Scientist: The antibody covers a patch of a glyoxalase from Rhodocytophaga where helices meet loops. What does that surface offer a binder?

Colleague: It offers a mixture: acidic and basic side chains close together, a histidine and an arginine in the middle, and a few greasy spots on the helices. Everything we say about binding, structures and outcomes alike, comes from computation, not from measurement.

Scientist: These are the sequences we start from, each chain numbered sequentially from its first residue.
Target, glyoxalase: MSRDSQLLNVRPTLHIDSESALPEEQFQNQTLRPILKLQNDLLLVIFESFLAEKSIHFERLTAFQQRVSIENAIKKDLPVRHTLIGCIMGLLTKAEYETFLANRLAYNKRLTALIISRLTDQLVKAQ
Starting antibody, variable domains: VH: EVKLLESGGGLVKPGGSLKLSCTASGITISKNEMSWVRQIPEKRLEWVASIFELGFKNYPDSVAGRFTISRDNVRNILYLQMSSLRSEDTALYYCARSFEGGYWGQGTLVTVSS VL: DIVMTQAAFSNPVTLGTSASISCRSTKSLLSKSGKTQLYWYLQKPGQSPQLLIYQLSKLFSGVPNRFSSSGSGTDFTLRISRVEAEDVGVYYCAQGLSPSQTFGGGTKLEIK

The predicted pose of the binder on its target:
């Protein structure tokens, strides 16, 4: 069984908004979101290790300060950003990677926003 | 190896101001959550300010608007600027590296009295 | 604010026996990361507080393993097996879950 077939087989099935979305939204919803869900626990461990390494006492922050901390880390700390993005891109098929490269700046921006949203929804305090 | 040393305490009249300093060795203040905690002798501990790695500052309502925590990252010094002091602010003031570091200085006494 | 409540005194204990100190919070200290943000400090006479236990049950460096801590989200117990004379002092619990860190009133350990 090929690498690409195995990668497609391990992805979770998501309920997808199947309206006539633009190609970038289709790629996001059909490829990036399933991989993000597959990798969710690893993304959390990576981010929590980052907080520990930087001695950030995340739970002592307000909800607003927590959101800013996640955004700053993902947007400005290149090692943690590259690790998190790499965890997702490393699970693309060859064809999916070529699709990503064809609009690299837009897909990097989308992937960054998805990672921030996923961490925020799970880590930031209610209210 | 970690050493925190507070200074700047003393006697001050109500309504007055005082600036406390904490010199640190063995840790980098800008890379840690740092706090001021006060204690009236044999009474409970009260947190009064924190400054976080990214520069966020948090205070309890009892001192908000009157106290300001700050730091000098070049000299590795933590500060507490206190203004509009009240008799209730009389306490021993500790500089602390919060959380898992668990290091506290010896404290500097602030007395607010006529 | 999360209020931390302790009795002011423990039951007096004989050297070499066990002691227990209780602490209660008004709100669960279990964080979204699954860690319970409860801390125990000892203040020996004439000294500043020193950390004993962090995140409910983890011993701080250099603290003997005769100290232990357990509890639920709102009820916590520090246990000291084989109490020694150097254990005399006031024990404070504290929460690390909110921006407003709060401490219990302290429990004085007494020796018979």
């Amino acid at each position: 069984m090929s690498r690409d077939s195995q990668l497609l087989n391990v992805r979770p099935t998501l309920h997808i908004d199947s309206e006539s979305a633009l190609p970038e939204e289709q790629f996001q919803n059909q490829t990036l979101r399933p991989i993000l869900k597959l990798q969710n626990d690893l993304l959390l461990v990576i981010f929590e290790s980052f907080l520990a390494e930087k001695s950030i006492h995340f739970e002592r922050l307000t909800a607003f300060q927590q959101r800013v901390s996640i955004e700053n880390a993902i947007k400005k700390d290149l090692p943690v950003r590259h690790t998190l993005i790499g965890c997702i891109m490393g699970l693309l098929t060859k064809a999916e990677y070529e699709t990503f490269l064809a609009n690299r700046l837009a897909y990097n921006k989308r992937l960054t926003a998805l990672i921030i949203s996923r961490l925020t929804d799970q880590l930031v305090k209610a209210q | 190896e970690v050493k925190l040393l507070e200074s700047g305490g003393g006697l001050v009249k109500p309504g007055g101001s005082l600036k406390l300093s904490c010199t640190a060795s063995g840790i980098t203040i800008s890379k840690n959550e740092m706090s001021w905690v006060r204690q009236i002798p044999e009474k409970r501990l009260e947190w009064v300010a924190s400054i976080f790695e990214l520069g966020f500052k948090n205070y309890p309502d009892s001192v908000a608007g009157r106290f300001t925590i700050s730091r000098d990252n070049v000299r590795n010094i933590l500060y507490l600027q206190m203004s509009s002091l009240r008799s209730e602010d009389t306490a021993l003031y500790y500089c602390a590296r919060s959380f898992e570091g668990g290091y506290w200085g010896q404290g500097t006494l602030v007395t607010v009295s006529s | 604010d999360i209020v931390m409540t302790q009795a002011a005194f423990s039951n007096p204990v004989t050297l070499g026996t066990s002691a227990s100190i209780s602490c209660r919070s008004t709100k669960s200290l279990l964080s979204k990361s699954g860690k319970t943000q409860l801390y125990w400090y000892l203040q020996k006479p004439g000294q500043s507080p020193q950390l004993l236990i962090y995140q409910l049950s983890k011993l701080f460096s250099g603290v003997p393993n005769r100290f232990s801590s357990s509890g639920s989200g709102t009820d916590f117990t520090l246990r000291i097996s084989r109490v020694e004379a150097e254990d005399v002092g006031v024990y404070y619990c504290a929460q690390g879950l909110s921006p407003s860190q709060t401490f219990g009133g302290g429990t004085k350990l007494e020796i018979k």
Which contacts does this antibody begin with?

Colleague: In the model, heavy Glu33 pairs with target His57 and Arg60, while heavy Phe52, Leu54 and Phe56 pack along target Arg60, Leu61, Gln65, Val68 and Ser69. Heavy Asn58 hydrogen-bonds to target Gln65. On the light chain, Ser31 and Ser33 hydrogen-bond to target Glu59, and Lys32 reaches the backbone of target Val124.

Scientist: The first trial combines light S33A and light P99V. Ser33 hydrogen-bonds to target Glu59, and Pro99 packs on target Arg60 and Thr62. Do these substitutions disrupt the association?

Colleague: No, association is predicted to be promoted, by a plain margin, so both carry forward into the working design. Ala33 only grazes target Glu48 and Glu59. Val99 keeps the packing and adds a backbone hydrogen bond to Arg60. Valine's backbone is freer to hydrogen-bond than proline's, which may help, though the two changes aren't separated.

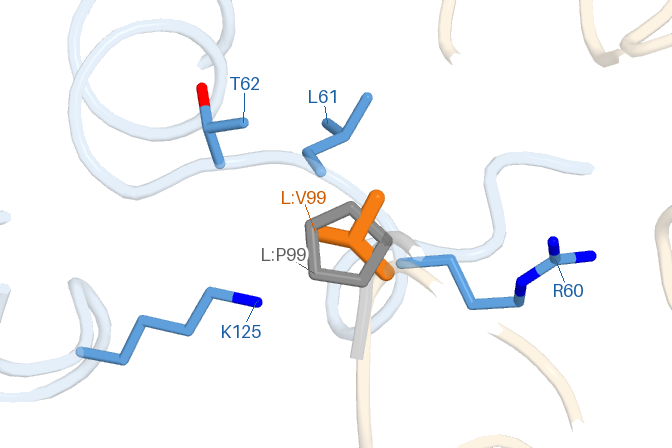
Light P99V with target Arg60, Leu61, Thr62 and Lys125; the old side chain is gray, the new one orange and the target's residues blue. Dashes in these pictures mark polar contacts in a single prediction; the text follows the consensus of the predictions, so the two can differ.

Scientist: The next trial joins heavy E53Q to light Q37Y. Glu53 lies near target Lys54 with little contact; Gln37 hydrogen-bonds to target His57 and Glu59 and packs on Glu59. Does binding drop?

Colleague: Yes, the model has it dropping a long way, and the working design stays put. Gln53 gains a hydrogen bond to the backbone of target Ser55, but Tyr37 has only slight contact with Glu59, and the whole pose moves. Perhaps tyrosine is too bulky for glutamine's place, though the pair can't be split here.

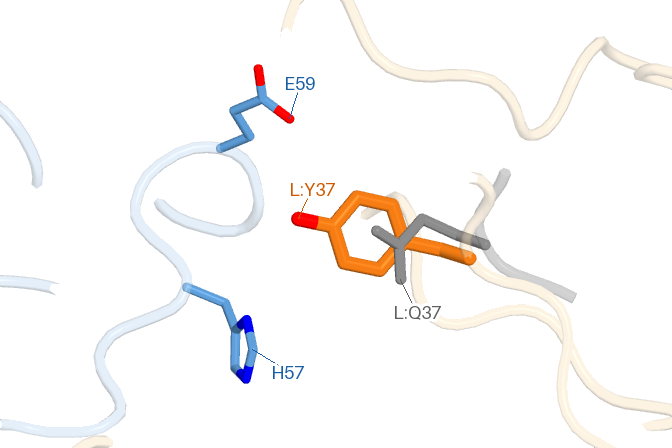
Light Q37Y with target His57 and Glu59, the old binder laid onto the new pose.

Scientist: Now light Q37Y comes with light Q55Y. Gln37 has the same contacts as before, and Gln55 has no lasting contact with the target. How does recognition change?

Colleague: It is predicted to worsen greatly, so neither substitution is kept. Tyr37 holds a hydrogen bond to target Glu59 but loses the one to His57; Tyr55 still finds no steady partner. The pose shifts again, which fits the idea that position 37 has little room for a large ring.

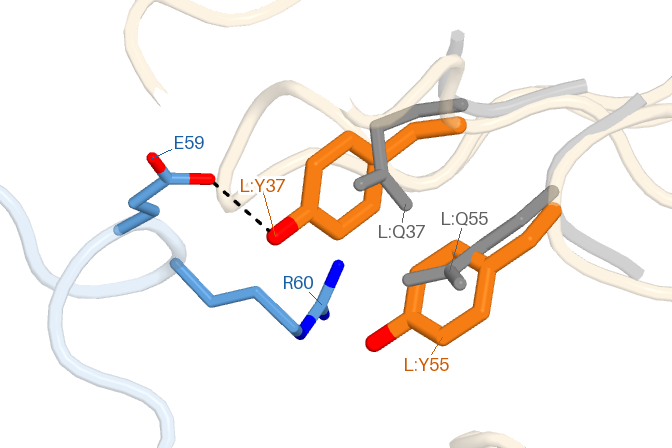
Light Q37Y and Q55Y with target Glu59 and Arg60, the old binder laid onto the new pose.

Scientist: Next are heavy F56L, light K32M and light L97T. Phe56 packs on target Gln65 and Val68, Lys32 hydrogen-bonds to the backbone of Val124, and Leu97 brushes Glu59 and Lys125. A basic question: what happens to affinity?

Colleague: The prediction is a large reduction, and the working design is unchanged. The model finds no placement it trusts, so there are no new contacts to read. Methionine can't supply lysine's polar, charged end, which is one plausible loss among three.

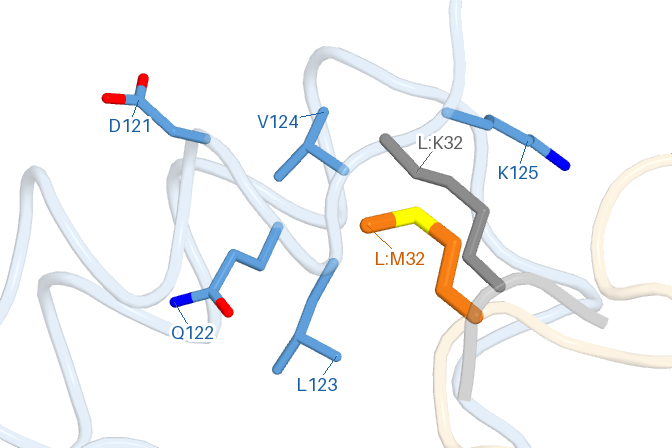
Light K32M with target Asp121, Gln122, Leu123, Val124 and Lys125, the variant laid onto the earlier design's pose.

Scientist: This trial has heavy N58D, light K32R and light G96N. Asn58 hydrogen-bonds to target Gln65 and to the backbone of Arg60, Lys32 to the backbone of Val124, and Gly96 uses its own backbone to reach His57. Is association disrupted?

Colleague: Yes, badly, according to the prediction, and none of the three is adopted. Again the modelled complex is too uncertain to give contacts. Aspartate and arginine can both still hydrogen-bond, so the earlier contacts don't explain the size of the fall.

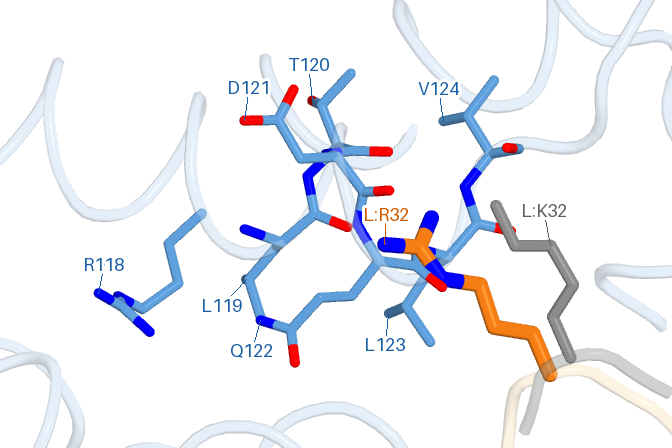
Light K32R with target Arg118, Leu119, Thr120, Asp121, Gln122, Leu123 and Val124, the variant laid onto the earlier design's pose.

Scientist: Heavy F99E is paired with light Q37Y. In the working design, Phe99 packs on target Ser55, Ile56 and His57; Gln37 bonds to His57 and Glu59. Does binding hold?

Colleague: No, it is expected to drop steeply, and the working design stands. No reliable arrangement emerges. Glutamate replaces an aromatic ring with a charge, a poor match for packing on Ile56, but Q37Y is present too and may account for much of the loss.

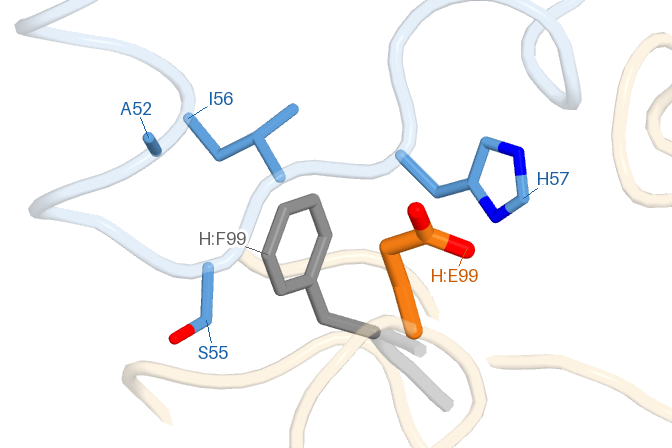
Heavy F99E with target Ala52, Ser55, Ile56 and His57, the variant laid onto the earlier design's pose.

Scientist: Three more together: heavy L54G, light L97S and light S98D. Leu54 packs on target Ser69 and Asn72, while Leu97 and Ser98 make only light contact, the first with Glu59 and Lys125, the second with Glu59 and Arg60. How is recognition altered?

Colleague: It is predicted to worsen, plainly though not drastically, so the trio is dropped. Asp98 forms a salt bridge with target Lys125 and a backbone hydrogen bond to Arg60. Gly54 has no steady contact, and Ser97 just grazes Glu59. Light Gln37 and Tyr39 also lose hydrogen bonds to His57. The new salt bridge seems not to repay what is lost, including leucine's greasy bulk.

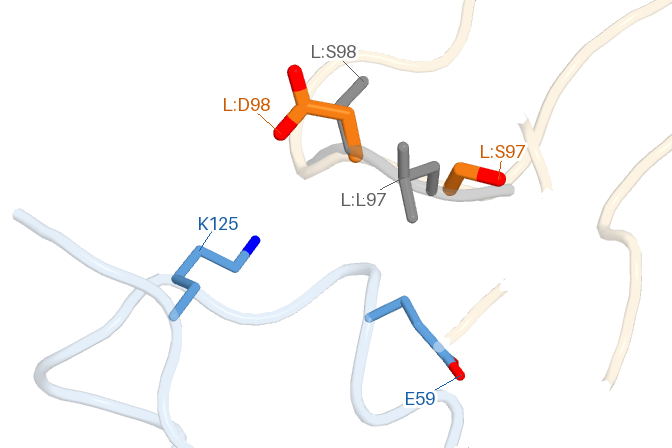
Light S98D and L97S with target Glu59 and Lys125.

Scientist: Then heavy F99Y, light K32R and light V99E. Phe99 packs on target Ser55, Ile56 and His57, Lys32 holds the backbone of Val124, and Val99 packs on Arg60 and Thr62 with a backbone hydrogen bond to Arg60. What does this do to affinity?

Colleague: It is predicted to reduce it greatly, and nothing carries forward. Tyr99 now packs on Arg60 instead. Arg32 hydrogen-bonds to the backbone of Gln122 and packs on Leu123. Glu99 gains a salt bridge with Lys125 but gives up Val99's contacts. That exchange may be a bad one, though three changes share the loss.

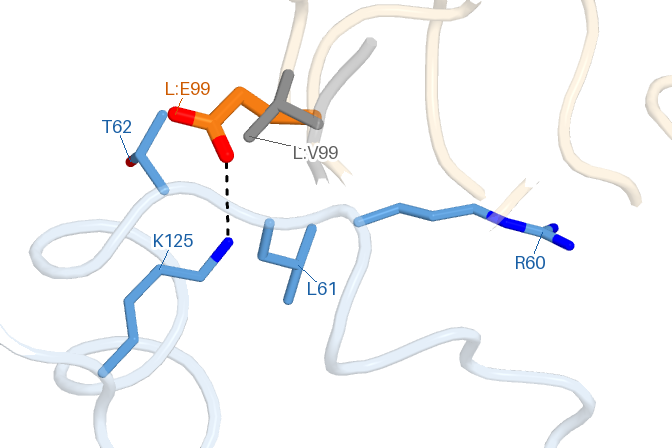
Light V99E with target Arg60, Leu61, Thr62 and Lys125.

Scientist: The next trial stays on the heavy chain: S50R, F56H and N58L. Ser50 lies beside target Arg60 with slight contact, Phe56 packs on Gln65 and Val68, and Asn58 hydrogen-bonds to Gln65 and the backbone of Arg60. Do they disrupt association?

Colleague: Yes, severely, in the prediction; the working design remains. The model can't settle on a pose. Arg50 would bring a positive charge near the target's own Arg60, and Leu58 can't hydrogen-bond through its side chain. Either could contribute.

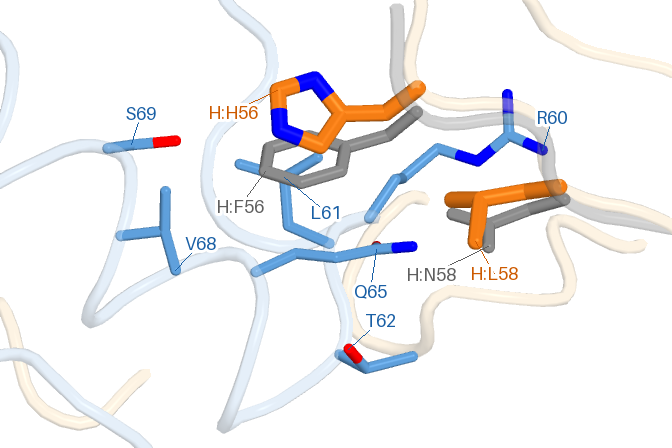
Heavy F56H and N58L with target Arg60, Leu61, Thr62, Gln65, Val68 and Ser69, the variant laid onto the earlier design's pose.

Scientist: Heavy F99E returns, this time with light Q55Y. Phe99 packs on target Ser55, Ile56 and His57; Gln55 has no steady contact. Does binding drop?

Colleague: Yes, a plain drop is predicted, and the working design is kept. Glu99 has little more than a brush with Ser55, and Tyr55 remains idle. Light Tyr39 also loses its hydrogen bond to His57. A charged side chain is likely a poor stand-in for the ring, with Q55Y as a possible accomplice.

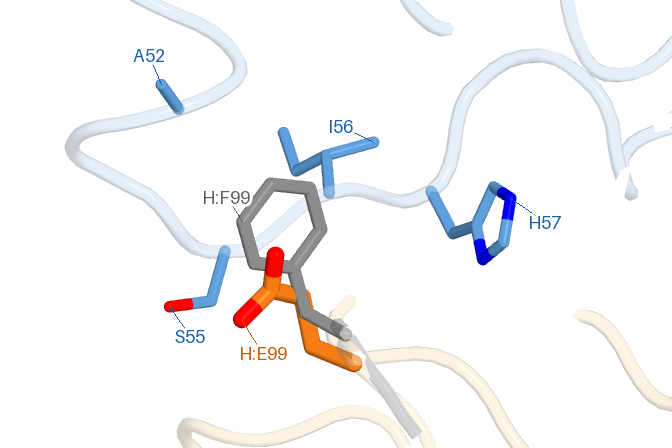
Heavy F99E with target Ala52, Ser55, Ile56 and His57.

Scientist: Now heavy F56Y, light G96T and light L97M. Phe56 packs on target Gln65 and Val68, Gly96 has a backbone hydrogen bond to His57, and Leu97 lightly meets Glu59 and Lys125. How does recognition fare?

Colleague: It is predicted to worsen by a plain margin, so all three are set aside. Tyr56 keeps Gln65 but loses Val68. Thr96 packs on His57 and Arg60 without the backbone bond, and Met97 meets only Glu59, weakly. The more polar tyrosine may suit greasy Val68 less well, but the trial doesn't isolate it.

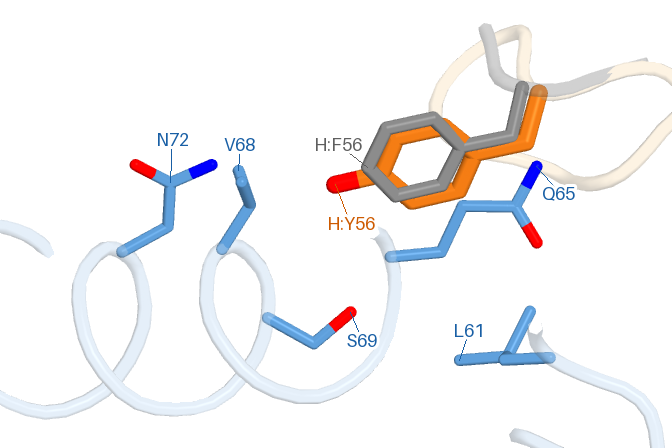
Heavy F56Y with target Leu61, Gln65, Val68, Ser69 and Asn72.

Scientist: Heavy F52L, light S98T and light V99P come next. Phe52 packs on target Leu61, Ser98 skims Glu59 and Arg60, and Val99 packs on Arg60 and Thr62 with its backbone bond to Arg60. What is the effect on affinity?

Colleague: A large reduction is predicted, and the working design doesn't change. No dependable pose comes out. The starting antibody already had Pro99 and still gave a pose, so proline alone hardly explains this. Losing the aromatic ring at heavy 52 is another candidate.

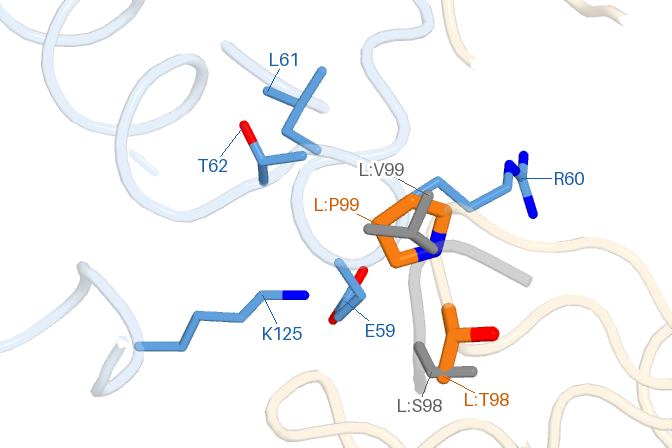
Light V99P and S98T with target Glu59, Arg60, Leu61, Thr62 and Lys125.

Scientist: This trial tests heavy F99Y, light Y39F and light S98A. Phe99 packs on target Ser55, Ile56 and His57, Tyr39 packs on and hydrogen-bonds to His57, and Ser98 barely reaches Glu59 and Arg60. Is association disrupted?

Colleague: No, it is predicted to be essentially unaffected, and with no gain the working design stays. Tyr99 keeps all three partners and adds target Ala52. Phe39 still packs on His57 without the hydrogen bond, and Ala98 sits much as serine did. Keeping an aromatic ring at both positions probably preserves most of the packing.

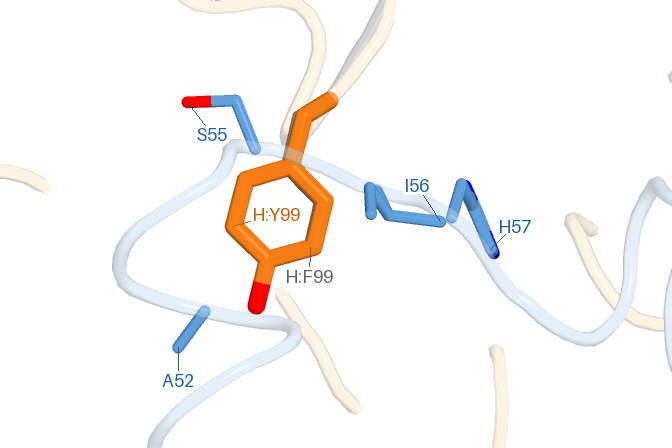
Heavy F99Y with target Ala52, Ser55, Ile56 and His57.

Scientist: Light Q55Y and light S98G are next. Gln55 has no steady contact, and Ser98 only skims target Glu59 and Arg60. Does binding hold steady?

Colleague: No, it is predicted to drop plainly, and neither is retained. Both sites meet the target just as before. The changes are elsewhere: heavy Phe99 loses Ser55 and Ile56, and light Tyr39 loses its hydrogen bond to His57. The direct contacts don't say why.

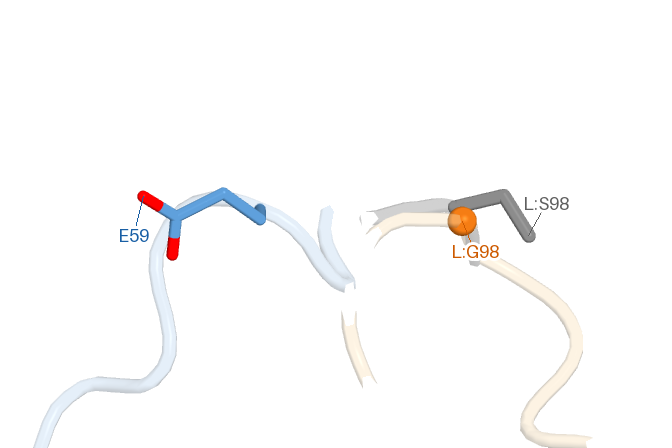
Light S98G with target Glu59.

Scientist: Now heavy E53Q, light A33S and light S98G. Glu53 is close to target Lys54 but hardly engages it, Ala33 grazes Glu48 and Glu59, and Ser98 grazes Glu59 and Arg60. How does recognition change?

Colleague: It is predicted to improve plainly, and this trio becomes the working design, with light 33 back to its original serine. Gln53 hydrogen-bonds to the backbone of target Lys54 and Ser55. Ser33 and Gly98 still make slight contact. Heavy Glu33 and Ser50 gain hydrogen bonds to His57 and Arg60, while Phe99 gives up Ser55 and Ile56. Glutamine's neutral amide may suit the loop backbone better than a carboxylate, though credit belongs to the set.

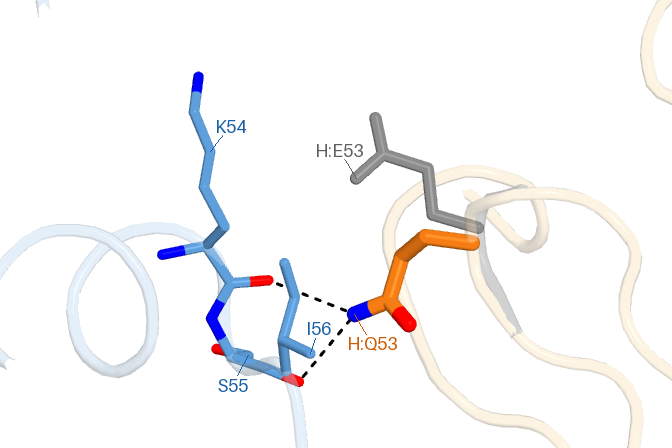
Heavy E53Q with target Lys54, Ser55 and Ile56.

Scientist: On this new working design, heavy F99G joins light S31A. Phe99 now packs on target His57 and Arg60; Ser31 packs on and hydrogen-bonds to Glu59. What happens to affinity?

Colleague: The pair is predicted to leave it about where it was, so the working design is not replaced. Gly99 scarcely meets His57, and Ala31 packs on Glu59 without the hydrogen bond. Light Lys32 gains packing on Leu123. Either the lost contacts matter little or something offsets them; the contacts don't settle which.

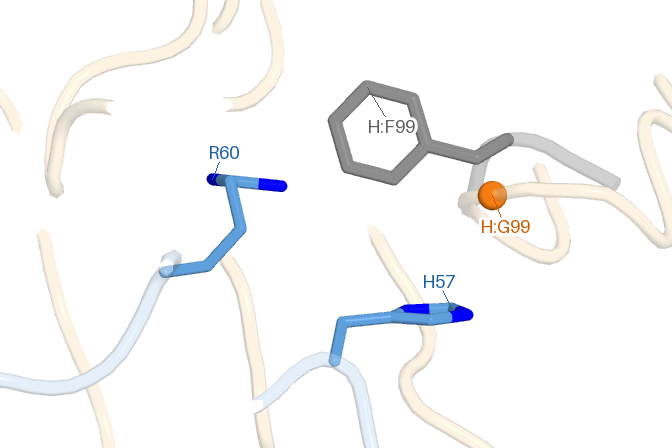
Heavy F99G with target His57 and Arg60.

Scientist: Finally, heavy F56M with heavy F99A. Phe56 packs on target Gln65 and Val68, and Phe99 on His57 and Arg60. Does this disrupt association?

Colleague: Yes, plainly, by prediction, and the working design survives. Met56 packs on Leu61 as well as Gln65 and Val68, while Ala99 touches Ser55 instead. Heavy Glu33 and Glu100 lose hydrogen bonds to His57, and Leu54 loses Ser69. Since Met56 still packs well, the loss may come from those surroundings, but the pair isn't resolved.

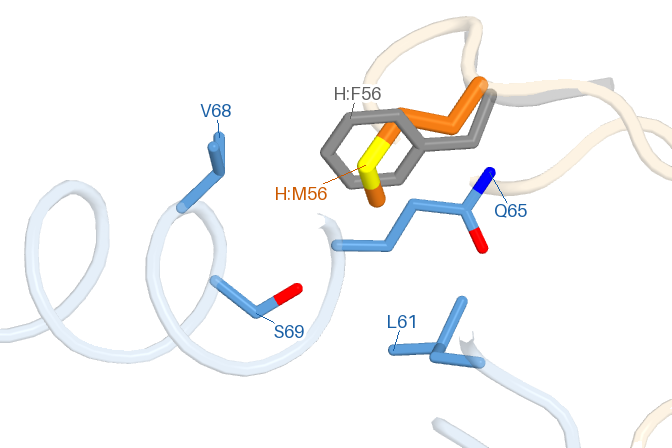
Heavy F56M with target Leu61, Gln65, Val68 and Ser69.

Scientist: So which design finishes best?

Colleague: The one carrying heavy E53Q, light S98G and light P99V relative to the start. It is predicted to bind far better than the starting antibody, with moderate confidence in the modelled interface.
Final antibody, variable domains: VH: EVKLLESGGGLVKPGGSLKLSCTASGITISKNEMSWVRQIPEKRLEWVASIFQLGFKNYPDSVAGRFTISRDNVRNILYLQMSSLRSEDTALYYCARSFEGGYWGQGTLVTVSS VL: DIVMTQAAFSNPVTLGTSASISCRSTKSLLSKSGKTQLYWYLQKPGQSPQLLIYQLSKLFSGVPNRFSSSGSGTDFTLRISRVEAEDVGVYYCAQGLGVSQTFGGGTKLEIK

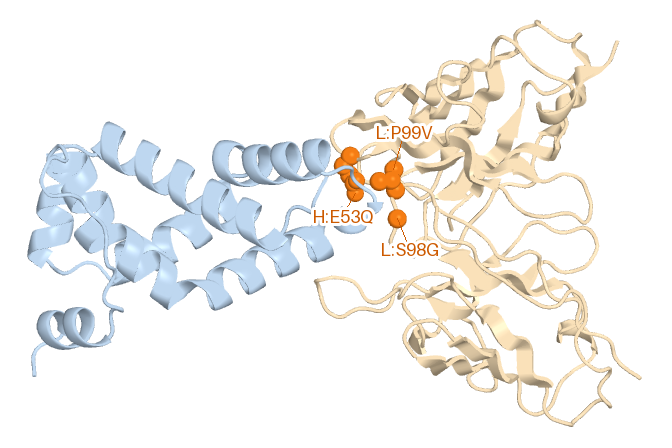
The whole final complex, target pale blue and binder pale orange, with the side chains that differ from the start as orange spheres.

Scientist: What does this target want from a binder, then?

Colleague: The predictions favor a heavy chain that sets greasy side chains against the helix and polar ones around it. Phe56 belongs over target Gln65 and Val68: leucine, histidine, tyrosine and methionine all appear in losing trials, though never alone. Phe52 on Leu61 and Leu54 by Ser69 look worth keeping, on thinner evidence. Asn58 suits Gln65 and the Arg60 backbone, and position 50 should stay small and uncharged near Arg60. At 53, glutamine is favored for reaching the loop backbone.

Scientist: And the light chain?

Colleague: Keep Gln37, which serves His57 and Glu59; tyrosine there accompanies a large predicted loss every time. Keep Lys32 near Val124, since methionine and arginine both appear only in heavy losses, always with other changes. Valine at 99 is favored for packing on Thr62 plus a backbone bond to Arg60; glutamate and a return to proline both sit in losing sets. Glycine at 98 appears in one gain and one loss, so its own worth is open.

Scientist: Where is there freedom, and what should be avoided?

Colleague: Heavy 99 looks tolerant: tyrosine and glycine each appear in a trial that holds level, though tyrosine also appears in a losing one. Glutamate there is best avoided. More broadly, don't buy a salt bridge to Lys125 at the expense of established contacts: both trials that gain one are predicted to lose overall.